The target is a tail assembly chaperone from Caudoviricetes.

Target sequence: MTVKETLTTAKELLQTSGWAKGDLIKDDGCLCALGAVGLATGHEAAIRGDDYDIFDEDPKASAAVKALVDQIPEKTLKKLWLDTSNPDYSFIHEFNDAPDTSEEDVLALFDKAIQAQGE

Starting nanobody, numbered sequentially along the chain: EVQLVESGGGLVQPGGSLTLSCAASGFSISKYAMAWYRQAPGKKRELVAGVHVTGKAFYMDSVKGRFTISRDNAKNSVYLQMNSLRAEDTAVYYCAAKNHRDRSTIYWGQGTLVTVSS

Computed backbone of the complex, before any changes:
Amino acid sequence: MTVKETLTTAKELLQTSGWAKGDLIKDDGCLCALGAVGLATGHEAAIRGDDYDIFDEDPKASAAVKALVDQIPEKTLKKLWLDTSNPDYSFIHEFNDAPDTSEEDVLALFDKAIQAQGE
Amino acid sequence: EVQLVESGGGLVQPGGSLTLSCAASGFSISKYAMAWYRQAPGKKRELVAGVHVTGKAFYMDSVKGRFTISRDNAKNSVYLQMNSLRAEDTAVYYCAAKNHRDRSTIYWGQGTLVTVSS
């Protein structure tokens, strides 16, 4: 499963399951951006258990996270207090949960990351 | 108990300087991004300056070159050196701490008033 395929699946999961702030997955099945990546990489039990380690430990999940992080505008990272010299999975949930972030903004982030994978 | 206590605010003339201090207790700031926010009357609280765990600083554009943030992990404290103060810098200044990997928690101080007036 390529990074592009993972991101495409995660975006589809967000659209079909619903988008959320604050948790990887809500009781009603709504997902944040990071939770959608977790589902797309086969980690349903981990995301339901609030286990973020898979985003560091699984190469497929980690690569998808990196692809998304690379598309967050630097101005947005500065506003969120995020150190661009030390990116990690927290950048995704900080972006997702920001008061000004909409579902449209999250879906656009996936689109940019998918497009950046090339062809 | 987690506390952030600011000090060093006061009345200063335009062009003057102040140093704000923020002393933390109940936790170590070494794992936290530390920041100063300010709130002028009738306005939203806004980020002024921050310093990452690594010591890398960032500033809002209007204070770049005039303000310097620093951290001293051994003293569990953060500082804001404010030079070339202007009337628009008048606000209550708040210290804040956040560990980004710990989703959605921010610790806040009580604030210290800075008044820039002739």

Everything said here about structure and binding comes from computational prediction, not from measurement.

The first candidate has aspartate in place of Thr54 in CDR2 and glycine in place of Ser104 in CDR3. The predicted affinity roughly equals that of the starting nanobody, which remains the parent, meaning the best design so far. Thr54 hydrogen bonds to target Asp83, whereas aspartate sets a like charge beside it, and position 104 has no lasting contact either way. The contacts do not explain why this apparent repulsion is tolerated.

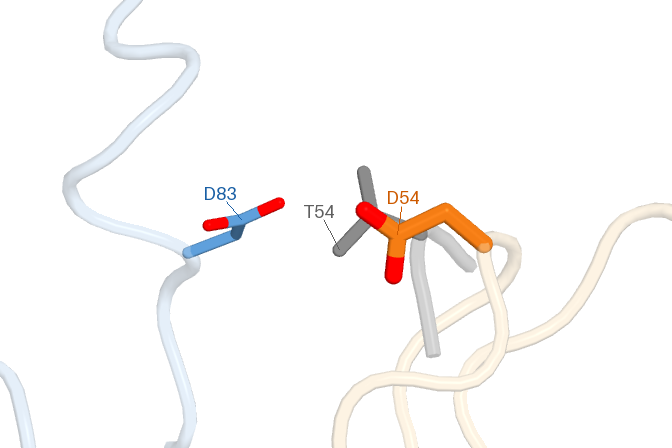
Aspartate (new side chain, orange) in place of Thr54 (old side chain, gray), with target Asp83 in blue. Dashes in these pictures mark polar contacts in a single prediction; the text follows the consensus of the predictions, so the two can differ.

Modeling suggests that, with methionine in place of Tyr59 in CDR2, the binder retains about the same affinity. Neither residue engages the target consistently, which fits the flat result, and the parent stays.

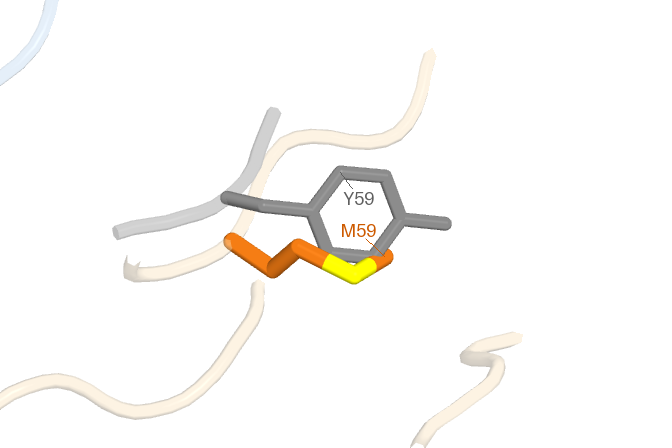
Methionine in place of Tyr59, with no target residue near enough to draw.

If asparagine is introduced in place of Lys56 and serine in place of Arg103, binding is expected to weaken. In the parent, Lys56 in CDR2 forms a salt bridge with target Asp83. Arg103 in CDR3 pairs with the target's Asp97, hydrogen bonds to its Tyr52 and lies against its Gly22, Asp23 and His93. The candidate cannot be placed reliably on the target, plausibly because short, neutral side chains cannot replace those charge pairs.

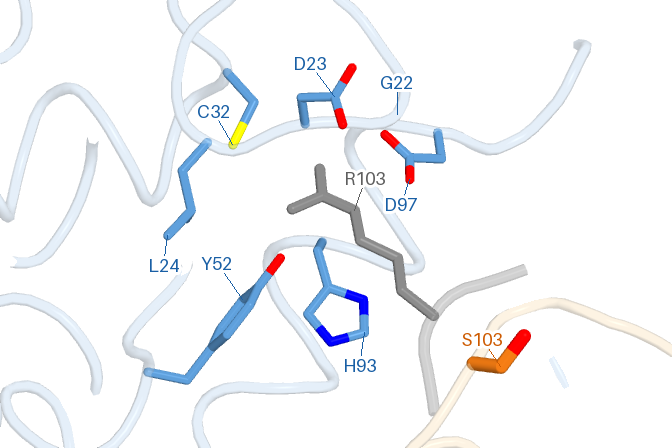
Serine in place of Arg103, overlaid on the parent's pose, near target Gly22, Asp23, Tyr52, His93 and Asp97.

Once methionine is put in place of Lys98 in CDR3, the modeled interaction is undermined. The lysine forms a salt bridge with target Glu94, and without it no convincing bound arrangement emerges. Methionine has a similar reach but is neutral, so the charge probably matters.

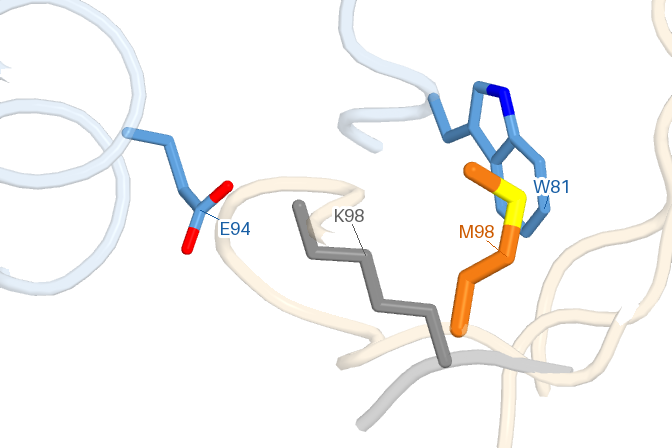
Methionine in place of Lys98, overlaid on the parent's pose, with target Trp81 and Glu94.

Computed against the parent, proline in place of His52 in CDR2 is negative for binding. The histidine rests against target Leu82 and Asp83, while the candidate's position is uncertain. Proline removes the imidazole ring and constrains the backbone, and either change could disturb the fit against this target loop.

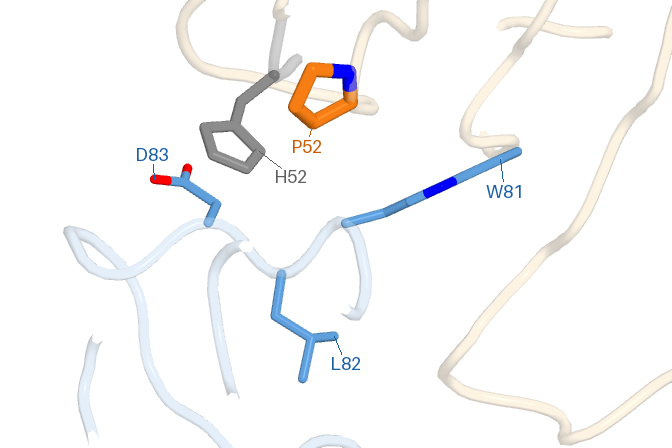
Proline in place of His52, with target Trp81, Leu82 and Asp83.

The predicted affinity conferred by phenylalanine in place of Ser104 trails that of the parent. The serine has no persistent contact to lose, and the candidate gives no dependable complex, so the contacts offer no explanation. A bulky ring may be hard to accommodate in this part of CDR3.

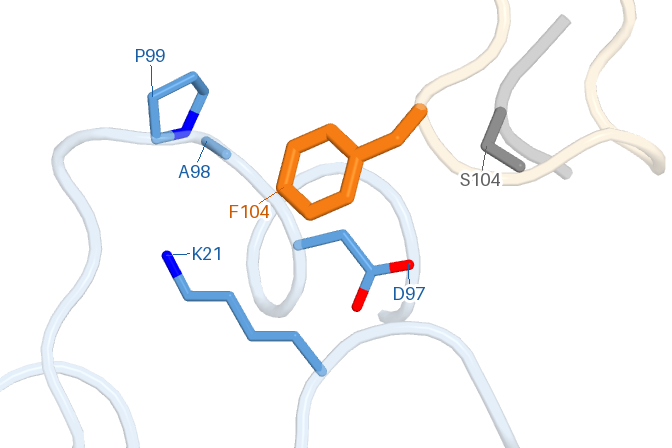
Phenylalanine in place of Ser104, with target Lys21, Asp97, Ala98 and Pro99.

Modeling suggests that, with arginine in place of Tyr59 and glutamine in place of Arg101, the binder loses affinity. Tyr59 has no regular partner, but Arg101 in CDR3 forms salt bridges with target Asp56 and Asp88 and leans on target Tyr89. The candidate has no well-defined binding mode. Loss of the charge facing those aspartates is the likelier cause, though neither swap is tested alone.

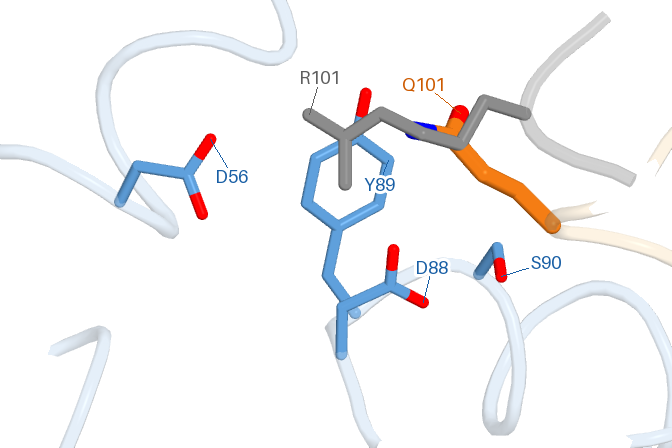
Glutamine in place of Arg101, overlaid on the parent's pose, with target Asp56, Asp88, Tyr89 and Ser90.

If leucine is introduced in place of Ala96 in CDR3, binding is expected to stay about the same. The longer side chain reaches target Trp81, which the alanine does not consistently touch in this parent. The added nonpolar contact brings no clear advantage, and the swap is not kept.

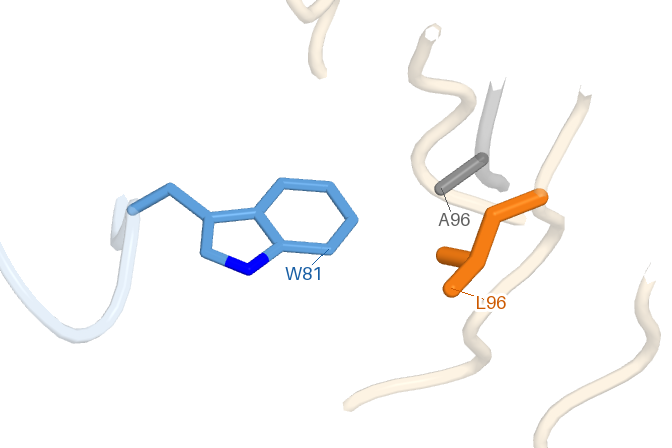
Leucine in place of Ala96, with target Trp81.

Once serine is put in place of Lys56, the predicted interaction is preserved at about the parent's level. The salt bridge to target Asp83 disappears and serine supplies nothing in its stead, so this bridge appears dispensable. That points to Arg103 as the more likely loss in the earlier double swap, although position 56 held asparagine there. The parent is unchanged.

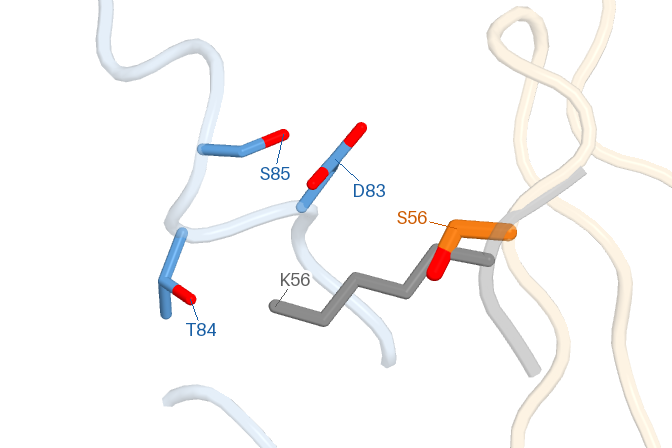
Serine in place of Lys56, with target Asp83, Thr84 and Ser85.

Computed against the parent, asparagine in place of His52 together with tyrosine in place of Arg101 is negative for binding. The candidate gives up both the ring that meets target Leu82 and Asp83 and the charge that pairs with target Asp56 and Asp88. Its placement is too uncertain to reveal new contacts, and either swap could be responsible.

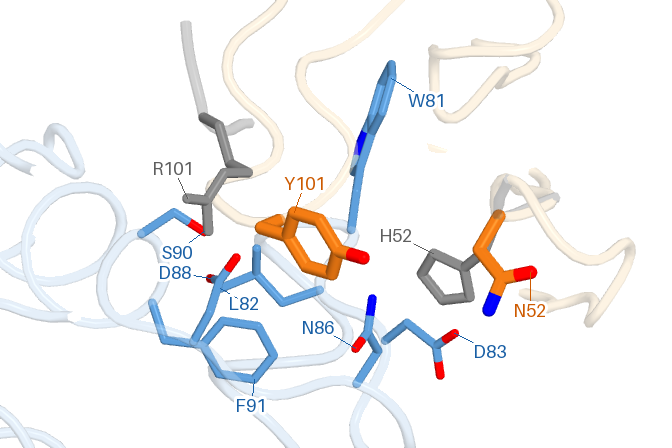
Tyrosine in place of Arg101 and asparagine in place of His52, overlaid on the parent's pose, near target Trp81, Leu82, Asp83 and Asp88.

The modeled affinity conferred by serine in place of Lys56 and arginine in place of His100 trails that of the parent. His100 in CDR3 nestles against target Trp81, Leu82 and Glu94, whereas the candidate finds no clear seat. Since the serine is tolerated alone, suspicion falls on the arginine. Its charge might suit Glu94, but a long, flexible chain may fit poorly where a compact ring sits.

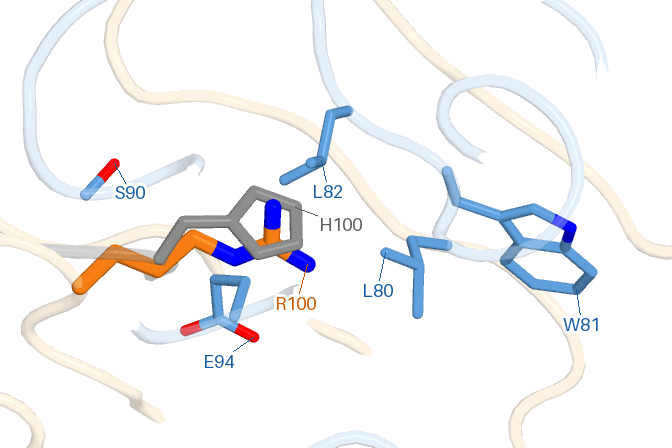
Arginine in place of His100, near target Leu80, Trp81, Leu82 and Glu94.

Modeling suggests that, with aspartate in place of Ala97 in CDR3, the binder loses affinity. The alanine makes no sustained target contact and the candidate's complex is unreliable, so the cause is not evident. A charge at the base of CDR3 could disturb how the loop folds.

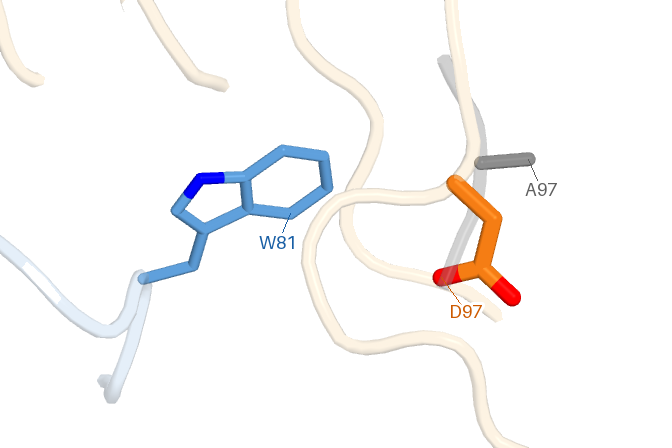
Aspartate in place of Ala97, overlaid on the parent's pose, with target Trp81.

If valine is introduced in place of Ala35 in CDR1 and methionine in place of Tyr59, binding is predicted to improve greatly. Both alanine and valine touch target Trp81, position 59 still lacks a regular partner, and binder His100 gains a hydrogen bond to target Glu94. Because the methionine alone changes little, valine probably drives the gain, by itself or in combination, perhaps by fitting more snugly against the indole ring. This candidate becomes the parent.

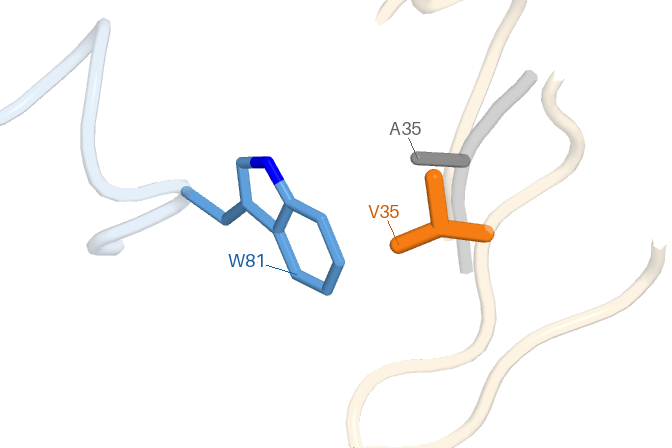
Valine in place of Ala35, with target Trp81.

Once alanine is put back in place of Val35 and lysine in place of Thr105 in CDR3, the computed interaction is strengthened. Ala35 still meets target Trp81, and neither residue at 105 holds a target contact. Elsewhere, binder Phe58 settles against target Lys78, Met59 makes a backbone hydrogen bond to that same lysine, and Ala96 reaches Trp81. Binder His100 loses its hydrogen bonds to Glu94 and the Trp81 backbone.

Only Lys105 separates this candidate from the one carrying Met59 alone, so the lysine appears to help in that background. It may act through loop shape or longer-range attraction to an acidic target surface. The new parent carries Met59 and Lys105, with alanine again at 35.

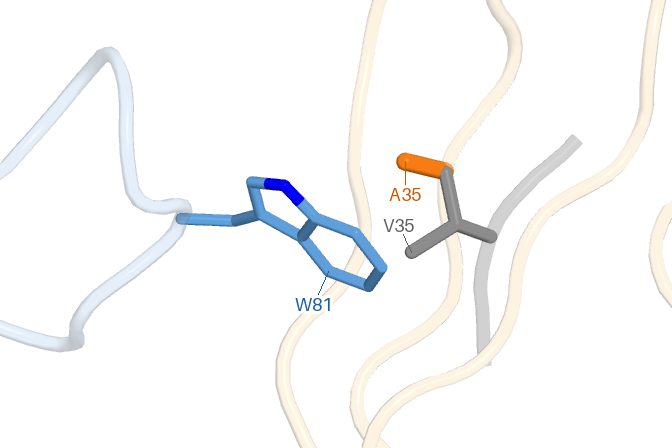
Alanine in place of Val35, with target Trp81.

Computed against this parent, tyrosine in place of Ile106 in CDR3 is strongly negative for binding. The isoleucine presses against target Trp81, and with tyrosine no trustworthy complex is obtained. The space beside the indole seems to suit a branched aliphatic side chain better than a larger ring with a polar tip.

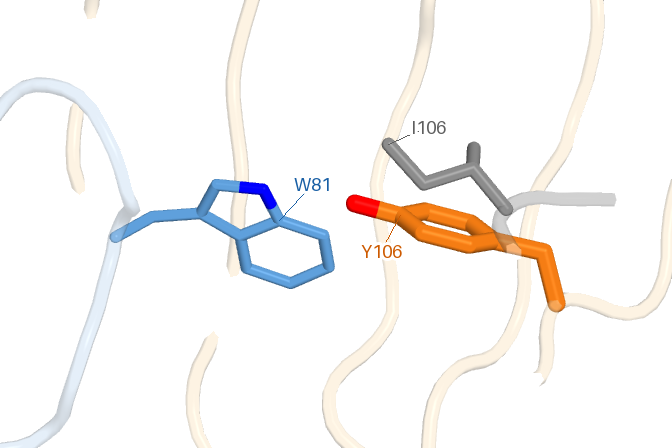
Tyrosine in place of Ile106, with target Trp81.

The predicted affinity conferred by serine in place of Lys56 and arginine in place of His100, now in the updated background, falls far below that of the parent. Here Lys56 only grazes target Asp83 and Ser85. His100 lies against target Trp81, Leu82 and Glu94, hydrogen bonds to the backbone of target Leu80, and uses its own backbone to bond to target His93. The candidate again has no settled position, most plausibly because arginine cannot reproduce the histidine's fit.

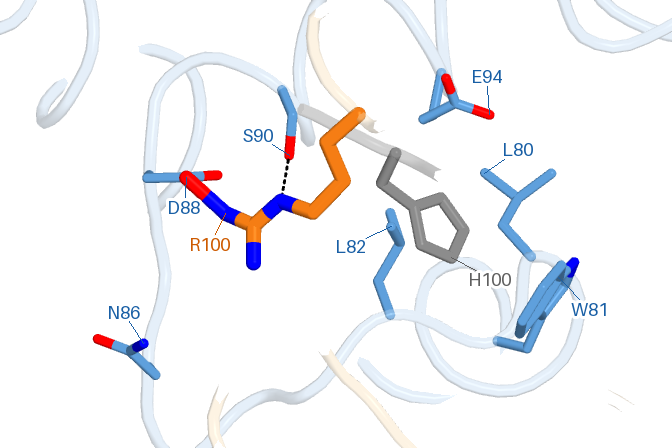
Arginine in place of His100, near target Leu80, Trp81, Leu82, Asp88 and Glu94.

Modeling suggests that, with isoleucine in place of Met34 in CDR1, the binder gains affinity. Both residues merely brush target Trp81, so direct contact does not account for the gain. The more rigid, branched side chain may steady the segment bearing binder Ala33 and Ala35. The swap is carried into the parent.

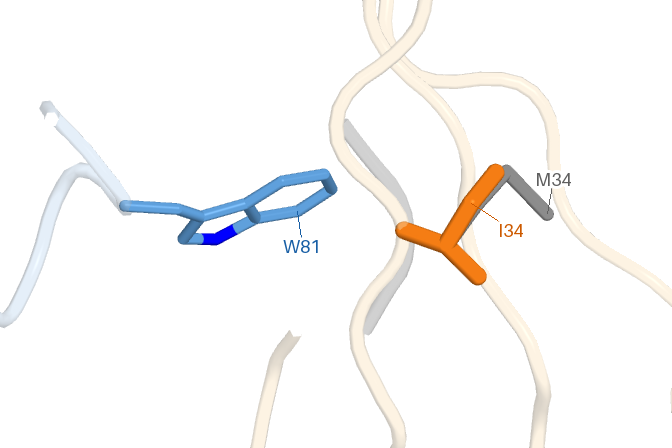
Isoleucine in place of Met34, with target Trp81.

If arginine is introduced in place of Lys98, binding is expected to weaken sharply. Arginine keeps the salt bridge to target Glu94 and the contact with Trp81, but no longer sits snugly against Glu94. Binder Tyr37 loses its packing against Trp81, and the hydrogen bonds from His52 to the Trp81 backbone and from the Met59 backbone to target Lys78 vanish. Binder Arg103 adds a hydrogen bond to the backbone of target Gly22 and a contact with target Cys32, apparently without compensating. The bulkier charged group seems to shift the wider interface, and the parent stays.

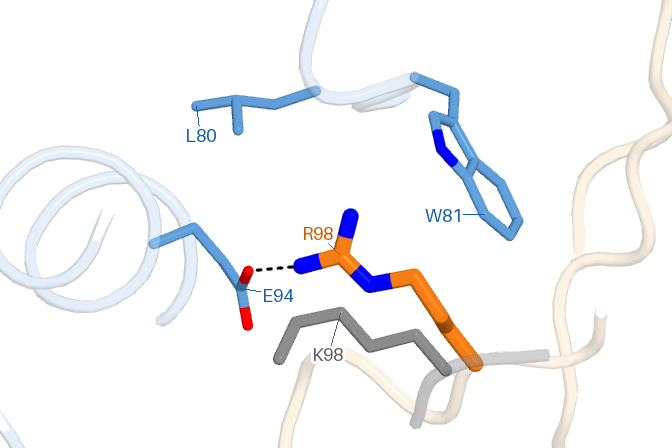
Arginine in place of Lys98, with target Leu80, Trp81 and Glu94.

The best design in the series is: EVQLVESGGGLVQPGGSLTLSCAASGFSISKYAIAWYRQAPGKKRELVAGVHVTGKAFMMDSVKGRFTISRDNAKNSVYLQMNSLRAEDTAVYYCAAKNHRDRSKIYWGQGTLVTVSS

It has isoleucine in place of Met34, methionine in place of Tyr59 and lysine in place of Thr105. Its predicted binding is far better than that of the starting nanobody, and its interface is modeled with confidence.

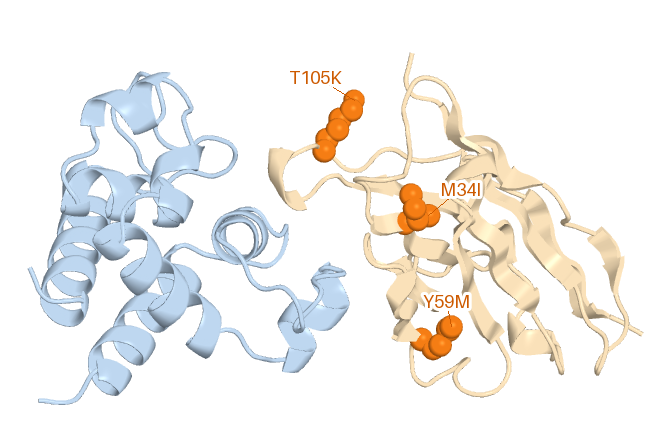
The whole final complex, with the target in pale blue, the binder in pale orange and the side chains that differ from the start as orange spheres.

Against this target, the predictions favor a binder that encloses Trp81 in a closely fitted, largely nonpolar pocket. Binder Ala33, Ala35, Tyr37, Leu47, Phe58, Ala96 and Ile106 line it, with Tyr37 also providing a hydrogen bond. Alanine or valine suits position 35, leucine is tolerated at 96, and isoleucine is much preferred to tyrosine at 106. Histidines at 52 and 100 combine packing with hydrogen bonds to the backbone of the target loop, while binder residues 58 to 60 hold target Lys78.

Around that pocket, the predictions favor positive side chains facing particular acidic residues. Lysine at 98 pairs with target Glu94, and neither methionine nor arginine substitutes for it. Arginine at 101 meets target Asp56 and Asp88, and arginine at 103 meets target Asp97, though support for both comes from double swaps. The bridge from binder Lys56 to target Asp83 appears optional. Isoleucine at 34 and lysine at 105 are favored despite little or no direct contact. The models also argue against proline at 52, aspartate at 97, arginine at 100 and phenylalanine at 104.